# Fitting a nanobody to a surface of helices and loops

The chemical problem at this site is to cover nonpolar side chains and exposed prolines while accommodating the charged and polar groups among them. The target is the mitochondrial Cx9C motif-containing protein 4 of Ophiocordyceps australis, and the binder is a nanobody. All structures and binding effects here are computed, and none is measured.

Target sequence: MTKDSPRSDVDAQPPCHPRACAIQNCLVSNNYNEAKCQAAVRALYDCCDAFYERYGNDASTPSCPMASLLQLKMRQLNKQN

Starting nanobody: QVQLVESGGGVVQTGDSLMLSCTVSGHNFSFYNMGWFRQTPRKQREFVAAINHNGKITIYGNSVKGRFTVSRDNAKNMVYLRMNSLKPEDTAVYFCAVIWIIISPSNLIEYVNYWGQGTQVTVSS

Predicted complex (target, then binder):
Amino acid sequence: MTKDSPRSDVDAQPPCHPRACAIQNCLVSNNYNEAKCQAAVRALYDCCDAFYERYGNDASTPSCPMASLLQLKMRQLNKQN
Amino acid sequence: QVQLVESGGGVVQTGDSLMLSCTVSGHNFSFYNMGWFRQTPRKQREFVAAINHNGKITIYGNSVKGRFTVSRDNAKNMVYLRMNSLKPEDTAVYFCAVIWIIISPSNLIEYVNYWGQGTQVTVSS
Repeated sequence: MTKDSPRSDVDAQPPCHPRACAIQNCLVSNNYNEAKCQAAVRALYDCCDAFYERYGNDASTPSCPMASLLQLKMRQLNKQN
Repeated sequence: QVQLVESGGGVVQTGDSLMLSCTVSGHNFSFYNMGWFRQTPRKQREFVAAINHNGKITIYGNSVKGRFTVSRDNAKNMVYLRMNSLKPEDTAVYFCAVIWIIISPSNLIEYVNYWGQGTQVTVSS
């Protein structure tokens, strides 16, 4: 779990970048069918959550929405499941 | 913190071409997905065009498809919007945006992380 956890990609450069790449790969492989890529999107948001936990809500990385948008998107994603 | 500054707006005539530029601060530009949106008074911001971080994926709003081209220069931290065959209905404030996921055009505004200040384009008949 922790070794392959999305949250461990906070240590990537830039933080969480592998999770963003995974979403693009999923979209391309599935003809941009967003519903088939919800797990990859969730994995990104899990990483982004860890990023803000470690560095604070004023930090930034290209791969993550700002902290307030992250929480909104995570709530929206959970309702769709 | 990411700052976006649009330029190149102005007053032009129907049928003219115009190129907008957006300068993006920071060292991480080559990882950003970028977009262009536009807004007229009393209307919601409308999606215009988007380009992924490496430039291999572009998408366009239906009203500009075939007339507008989005491109980027990662070495200069710049995104461009070339607008050809301009019409009065293209009159708007144009905004550069950073997008964390490029998804369908209809929902793309919900994935905008940062907005620029906007630049006015006015197309006279």

Numbering runs sequentially along each chain, without an antibody scheme. Each step makes replacements in the incumbent, the best design so far.

## 1. Binder positions 100 and 102

With tryptophan 100 to phenylalanine and isoleucine 102 to leucine, both in CDR3, the modelled complex seems more tightly bound. Trp100 hydrogen-bonds to target Tyr45 and rests against Pro65, Leu69 and Lys73. Phe100 cannot make that bond, but packs against Tyr45, Pro65 and Leu69. Position 102 stays peripheral, and binder Glu110 loses its salt bridge to target Lys73. The smaller ring may fit better, although neither replacement is tested alone. Both are carried forward.

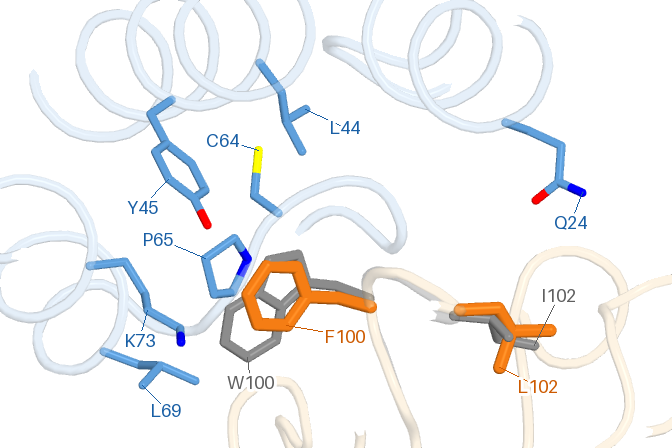
Tryptophan 100 to phenylalanine and isoleucine 102 to leucine near target Gln24, Tyr45, Pro65, Leu69 and Lys73, with old side chains gray, new ones orange and target residues blue. The close-ups each come from a single predicted structure, whose polar contacts are dashed; the text follows the consensus of the predictions, so the two can differ.

## 2. Binder position 28

Changing asparagine 28 to phenylalanine in CDR1 leaves predicted binding about the same. Both side chains lie against target Pro62. Aromatic rings often stack well on proline, but this one brings no evident benefit, and Asn28 stays.

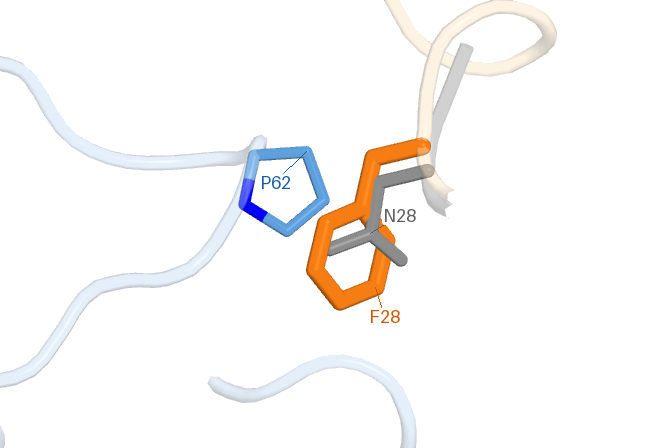
Asparagine 28 to phenylalanine, beside target Pro62.

## 3. Binder position 113

The predicted effect of asparagine 113 to isoleucine in CDR3 is strongly negative. Asn113 hydrogen-bonds to the backbone of target Cys64 and Met66, whereas isoleucine keeps only the packing on Pro65. Other contacts rearrange, with binder Asn107 losing its hydrogen bond to target Glu34. Hydrocarbon cannot satisfy exposed peptide groups, which probably explains the cost. The incumbent stands.

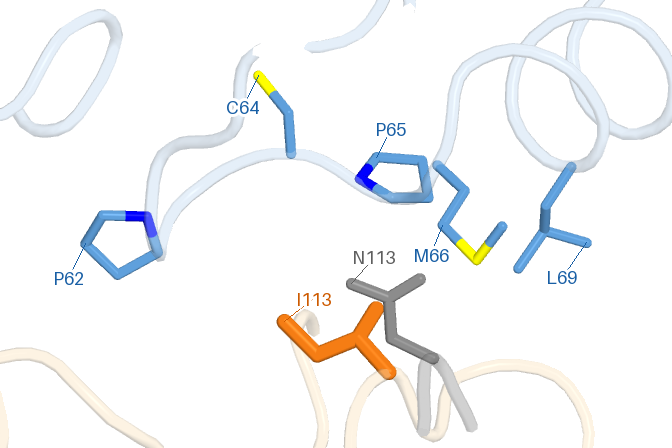
Asparagine 113 to isoleucine, with target Cys64, Pro65 and Met66.

## 4. Binder position 28

Relative to the incumbent, asparagine 28 to leucine weakens the predicted association. Leucine touches target Pro62 just as asparagine does, so the contacts do not explain the loss. Nor does hydrophobicity alone, since phenylalanine is tolerated. Asn28 is retained.

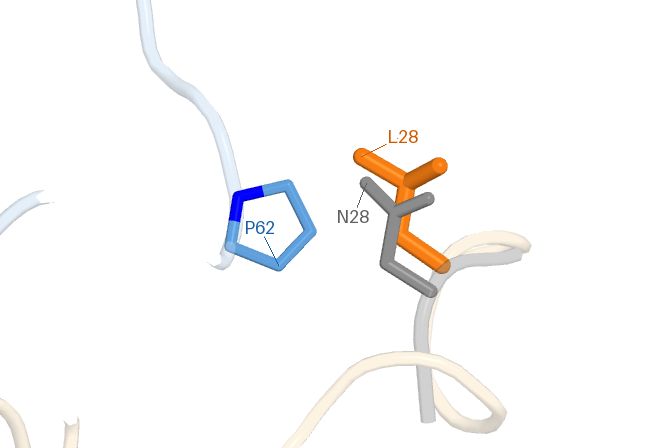
Asparagine 28 to leucine, beside target Pro62.

## 5. Binder position 111

In this model, tyrosine 111 to phenylalanine in CDR3 appears to leave the nanobody worse at binding. Either ring lies against target Lys73, but the hydrogen bond from binder Asn107 to target Glu34 disappears. The tyrosine hydroxyl may help organize this polar corner, and Tyr111 stays.

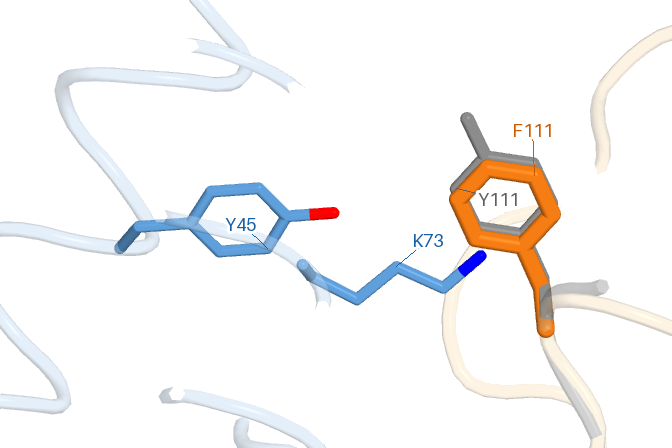
Tyrosine 111 to phenylalanine, with target Tyr45 and Lys73.

## 6. Binder position 102

With leucine 102 to phenylalanine, the predicted complex seems more tightly bound. Leucine grazes target Leu27 and Tyr32, and phenylalanine adds only a light touch on Gln24. Elsewhere, binder Asn107 settles against target Glu34, and the salt bridge from binder Glu110 to target Lys73 returns. The ring may therefore act by positioning CDR3. This design becomes the incumbent.

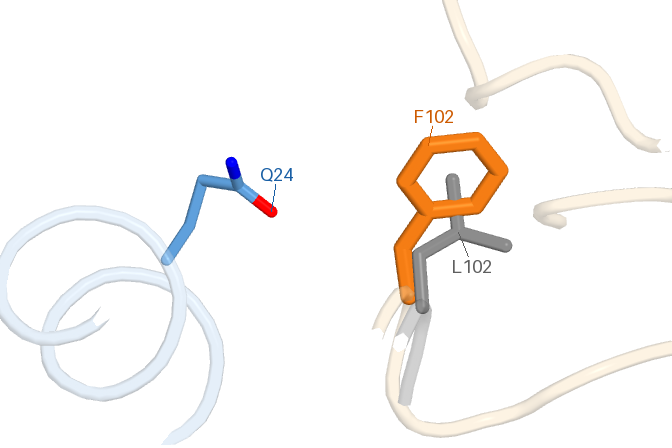
Leucine 102 to phenylalanine, near target Gln24.

## 7. Binder positions 102 and 111

Together, phenylalanine 102 to tyrosine and tyrosine 111 to lysine give much poorer predicted binding. Tyr102 packs more fully, against target Ile23, Gln24 and Leu27, but Lys111 gives up the contact with target Lys73, whose charge may repel it. The nanobody shifts, gaining CDR2 contacts while Phe100 leaves target Tyr45 and Ile101 leaves target Ile23 and Val41. The new contacts apparently cannot compensate. The two replacements' effects are not separable, and neither is kept.

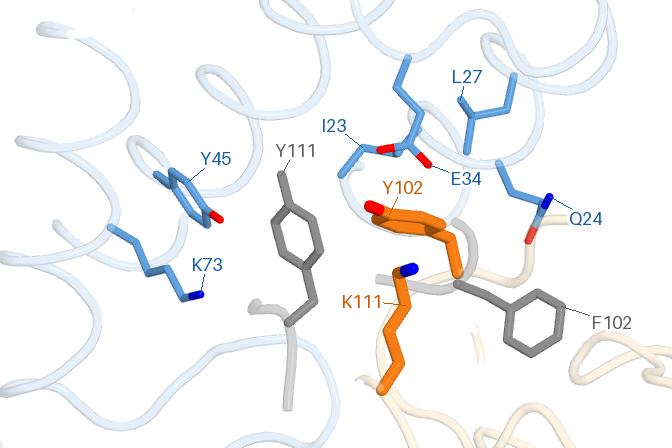
Phenylalanine 102 to tyrosine and tyrosine 111 to lysine, with target Ile23, Gln24, Leu27, Tyr45 and Lys73.

## 8. Binder position 114

The computed effect of tyrosine 114 to phenylalanine in CDR3 is neutral. Both rings rest on target Met66, a pairing that suits methionine's polarizable sulfur. The hydroxyl seems dispensable here, but the incumbent keeps Tyr114.

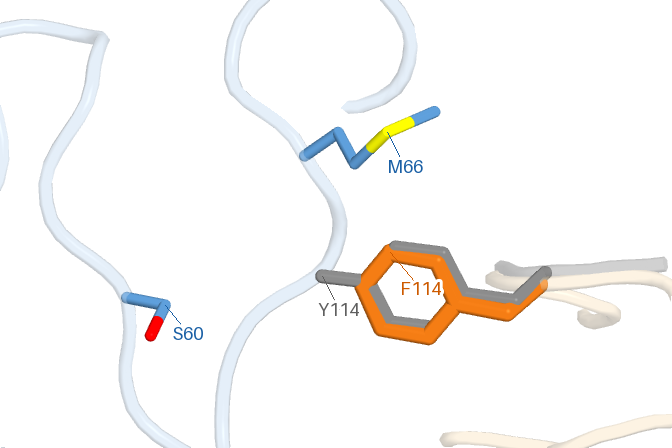
Tyrosine 114 to phenylalanine, with target Ser60 and Met66.

## 9. Binder position 111

Relative to the incumbent, tyrosine 111 to serine greatly weakens the predicted association. Serine loses the contact with target Lys73. Binder Phe100 gains target Cys64 but leaves Tyr45, while binder Ile101 and Ile103 lose target Val41 and Leu27, respectively. Since phenylalanine also falls short, both ring and hydroxyl seem to matter, perhaps by bracing the loop. Tyr111 remains.

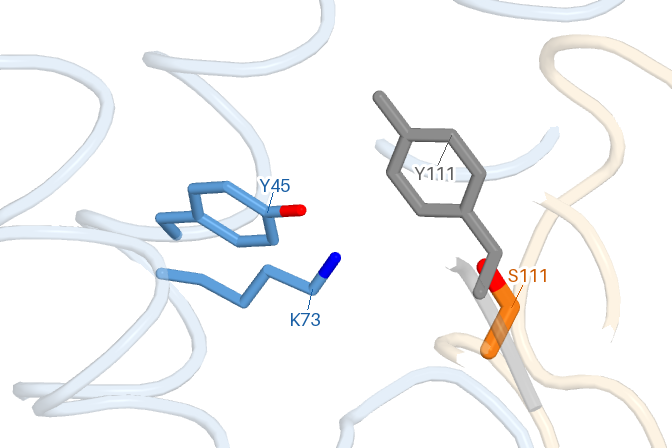
Tyrosine 111 to serine, with target Tyr45 and Lys73.

## 10. Binder position 28

In this model, asparagine 28 to glutamate appears to leave binding no better or worse. The contact with target Pro62 persists, and the charge finds no partner. Tolerance of both an acid and an aromatic ring suggests a largely exposed position. The incumbent is unchanged.

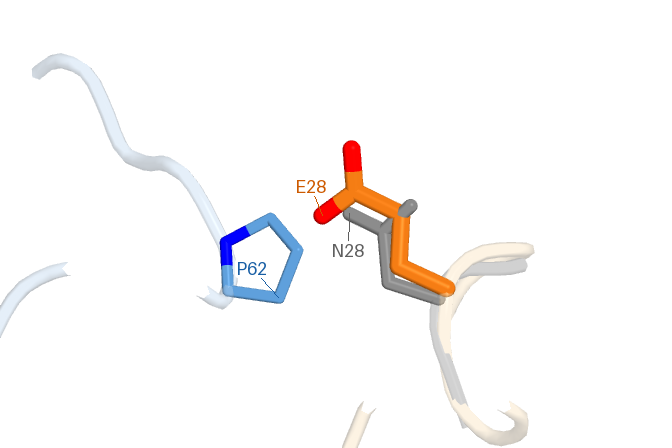
Asparagine 28 to glutamate, beside target Pro62.

## 11. Binder position 114

With tyrosine 114 to aspartate, the modelled complex seems more loosely bound. The short, charged side chain loses the packing on target Met66 and finds no lasting substitute. Taken with step 8, this suggests that the ring supplies the useful contact. Tyr114 stays.

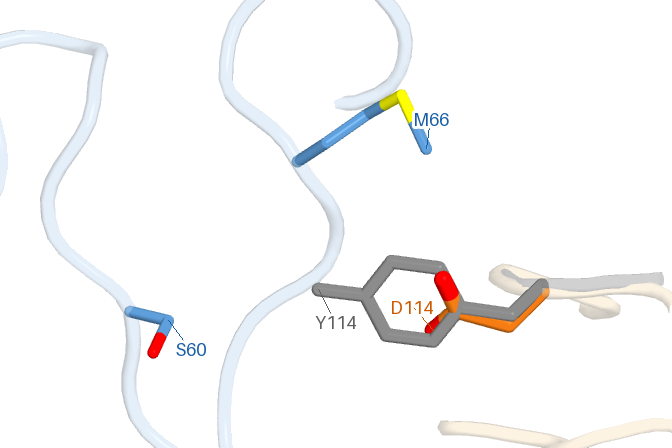
Tyrosine 114 to aspartate, with target Ser60 and Met66.

## 12. Binder positions 103 and 110

Combining isoleucine 103 to leucine with glutamate 110 to arginine in CDR3 gives much poorer predicted binding. Leu103 still packs against target Leu27 and Glu34. Arg110 keeps the backbone hydrogen bond to target Lys73 but loses the salt bridge, and binder Ile101 gains a contact with target Tyr45. Charge repulsion is plausible, although leucine's different branching could also contribute. Both are discarded.

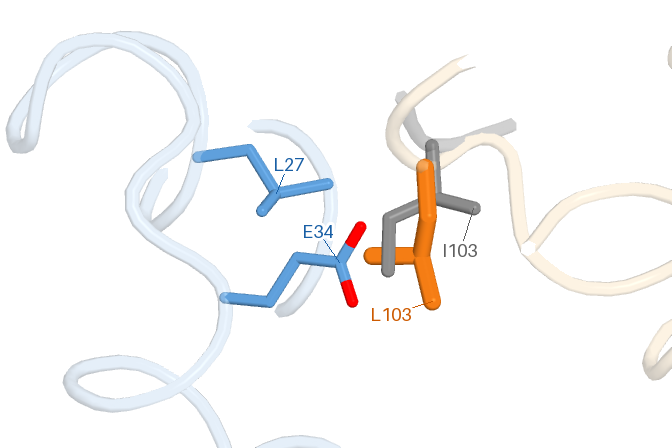
Isoleucine 103 to leucine, with target Leu27 and Glu34.

## 13. Binder position 110

The predicted effect of glutamate 110 to glutamine is neutral. The salt bridge to target Lys73 goes, while the backbone hydrogen bond remains. Losing the ion pair is thus unlikely to explain step 12 by itself, as surface salt bridges often barely repay the cost of shedding water. Glu110 is retained.

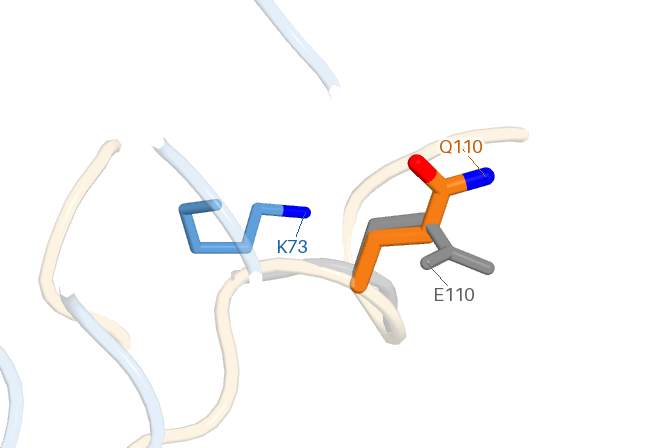
Glutamate 110 to glutamine, beside target Lys73.

## 14. Binder position 103

Relative to the incumbent, isoleucine 103 to alanine strengthens the predicted association. Isoleucine presses against target Leu27 and Glu34, whereas alanine only brushes these and target Tyr32. Binder Tyr111 also comes away from target Lys73. Lost packing does not itself explain a gain, but removing hydrocarbon beside a carboxylate may relieve crowding or leave room for polar partners. Ala103 is carried forward.

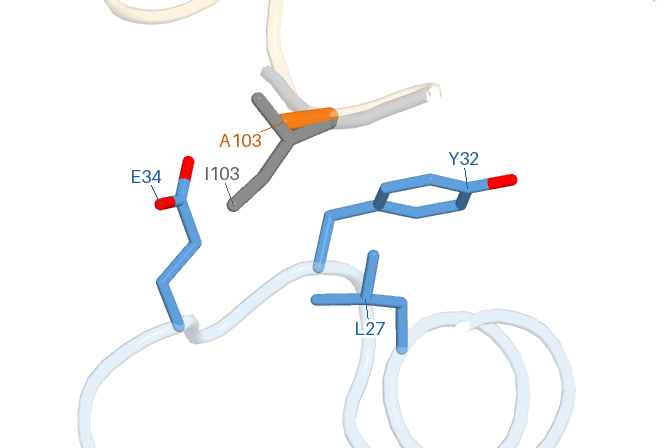
Isoleucine 103 to alanine, with target Leu27, Tyr32 and Glu34.

## 15. Binder position 107

In this model, asparagine 107 to histidine in CDR3 appears to make little difference to binding. Both residues touch target Glu34 and hydrogen-bond to it, so imidazole seems able to stand in for the amide. Binder Glu110 loses its salt bridge at no evident cost. Asn107 stays.

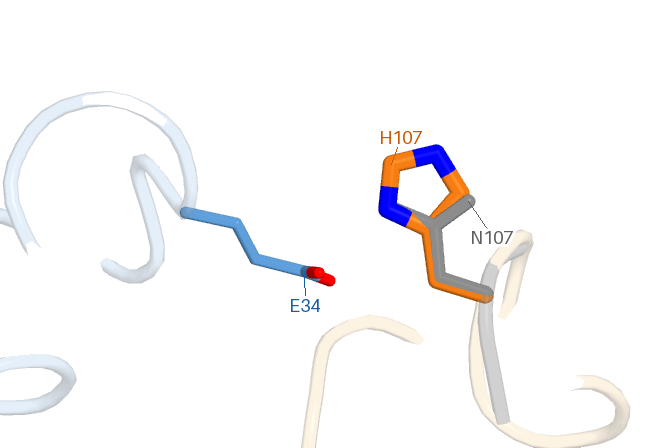
Asparagine 107 to histidine, beside target Glu34.

## 16. Binder position 57

With isoleucine 57 to valine in CDR2, the modelled complex seems just as tightly bound. Isoleucine only skims target Tyr32, and the shorter valine makes no consistent contact. This edge of the interface apparently contributes little, and the incumbent stands.

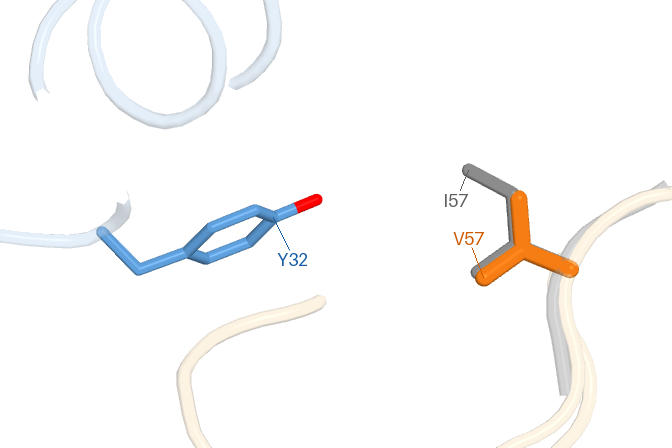
Isoleucine 57 to valine, near target Tyr32.

## 17. Binder position 102

Changing phenylalanine 102 to alanine gives poorer predicted binding. In the incumbent, this residue's backbone now hydrogen-bonds to target Gln24, and alanine preserves that bond. The contacts therefore leave the loss unexplained, though a role for the ring in shaping CDR3 would agree with step 6. Phe102 is kept.

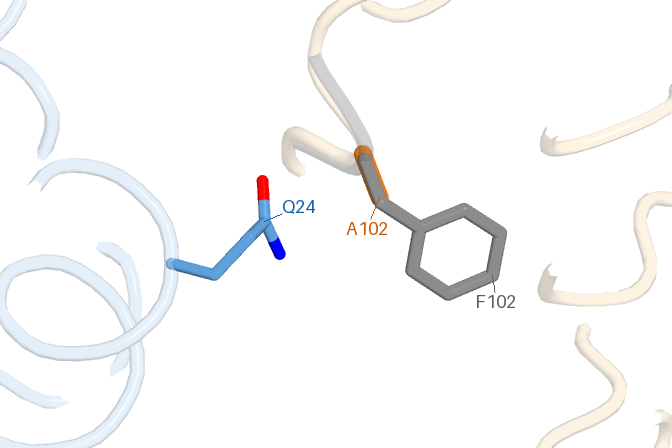
Phenylalanine 102 to alanine, beside target Gln24.

## What the target asks of a binder

The best design comes from step 14 and carries Phe100, Phe102 and Ala103. Its interface is confidently modelled, and it is predicted to bind far better than the starting nanobody.

Final nanobody: QVQLVESGGGVVQTGDSLMLSCTVSGHNFSFYNMGWFRQTPRKQREFVAAINHNGKITIYGNSVKGRFTVSRDNAKNMVYLRMNSLKPEDTAVYFCAVIFIFASPSNLIEYVNYWGQGTQVTVSS

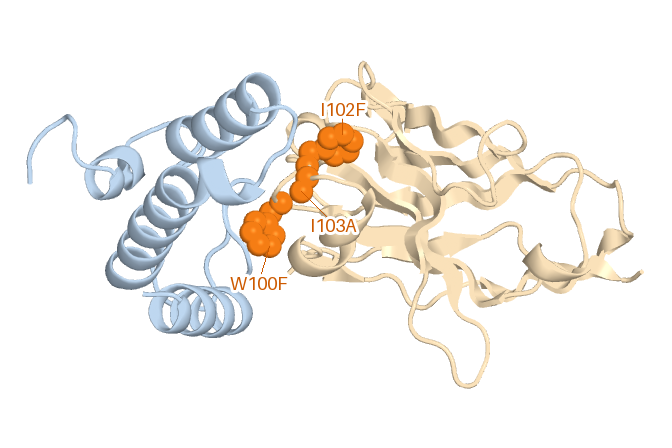
The whole final complex, with the target pale blue, the binder pale orange and side chains that differ from the start as orange spheres.

The predictions favor an interface carried mainly by CDR3. Nonpolar side chains cover the target's hydrophobic patches: Phe100 lies on target Tyr45 and Pro65, Ile101 on target Ile23 and Val41, and a ring at 114 on target Met66. In CDR1, binder Phe31 meets target Pro14, His17 and Pro62, and binder Tyr32 also meets Pro62, although neither these two nor Ile101 is varied. Phenylalanine is preferred at 102 and a small side chain at 103.

The target's polar groups appear to need matching partners. Binder Asn113 serves the backbone of target Cys64 and Met66. Asparagine or histidine at 107 pairs with target Glu34, to which binder Tyr111 also hydrogen-bonds in the final model. Position 110 accepts glutamate or glutamine, and positions 28 and 57 yield no gain among the replacements tried.

The predictions argue against trading the amide at 113 for hydrocarbon, removing the ring or hydroxyl at 111, and placing aspartate at 114, alanine at 102 or leucine at 28. They also disfavor positive charges near target Lys73, though less certainly, because each is tested alongside another replacement.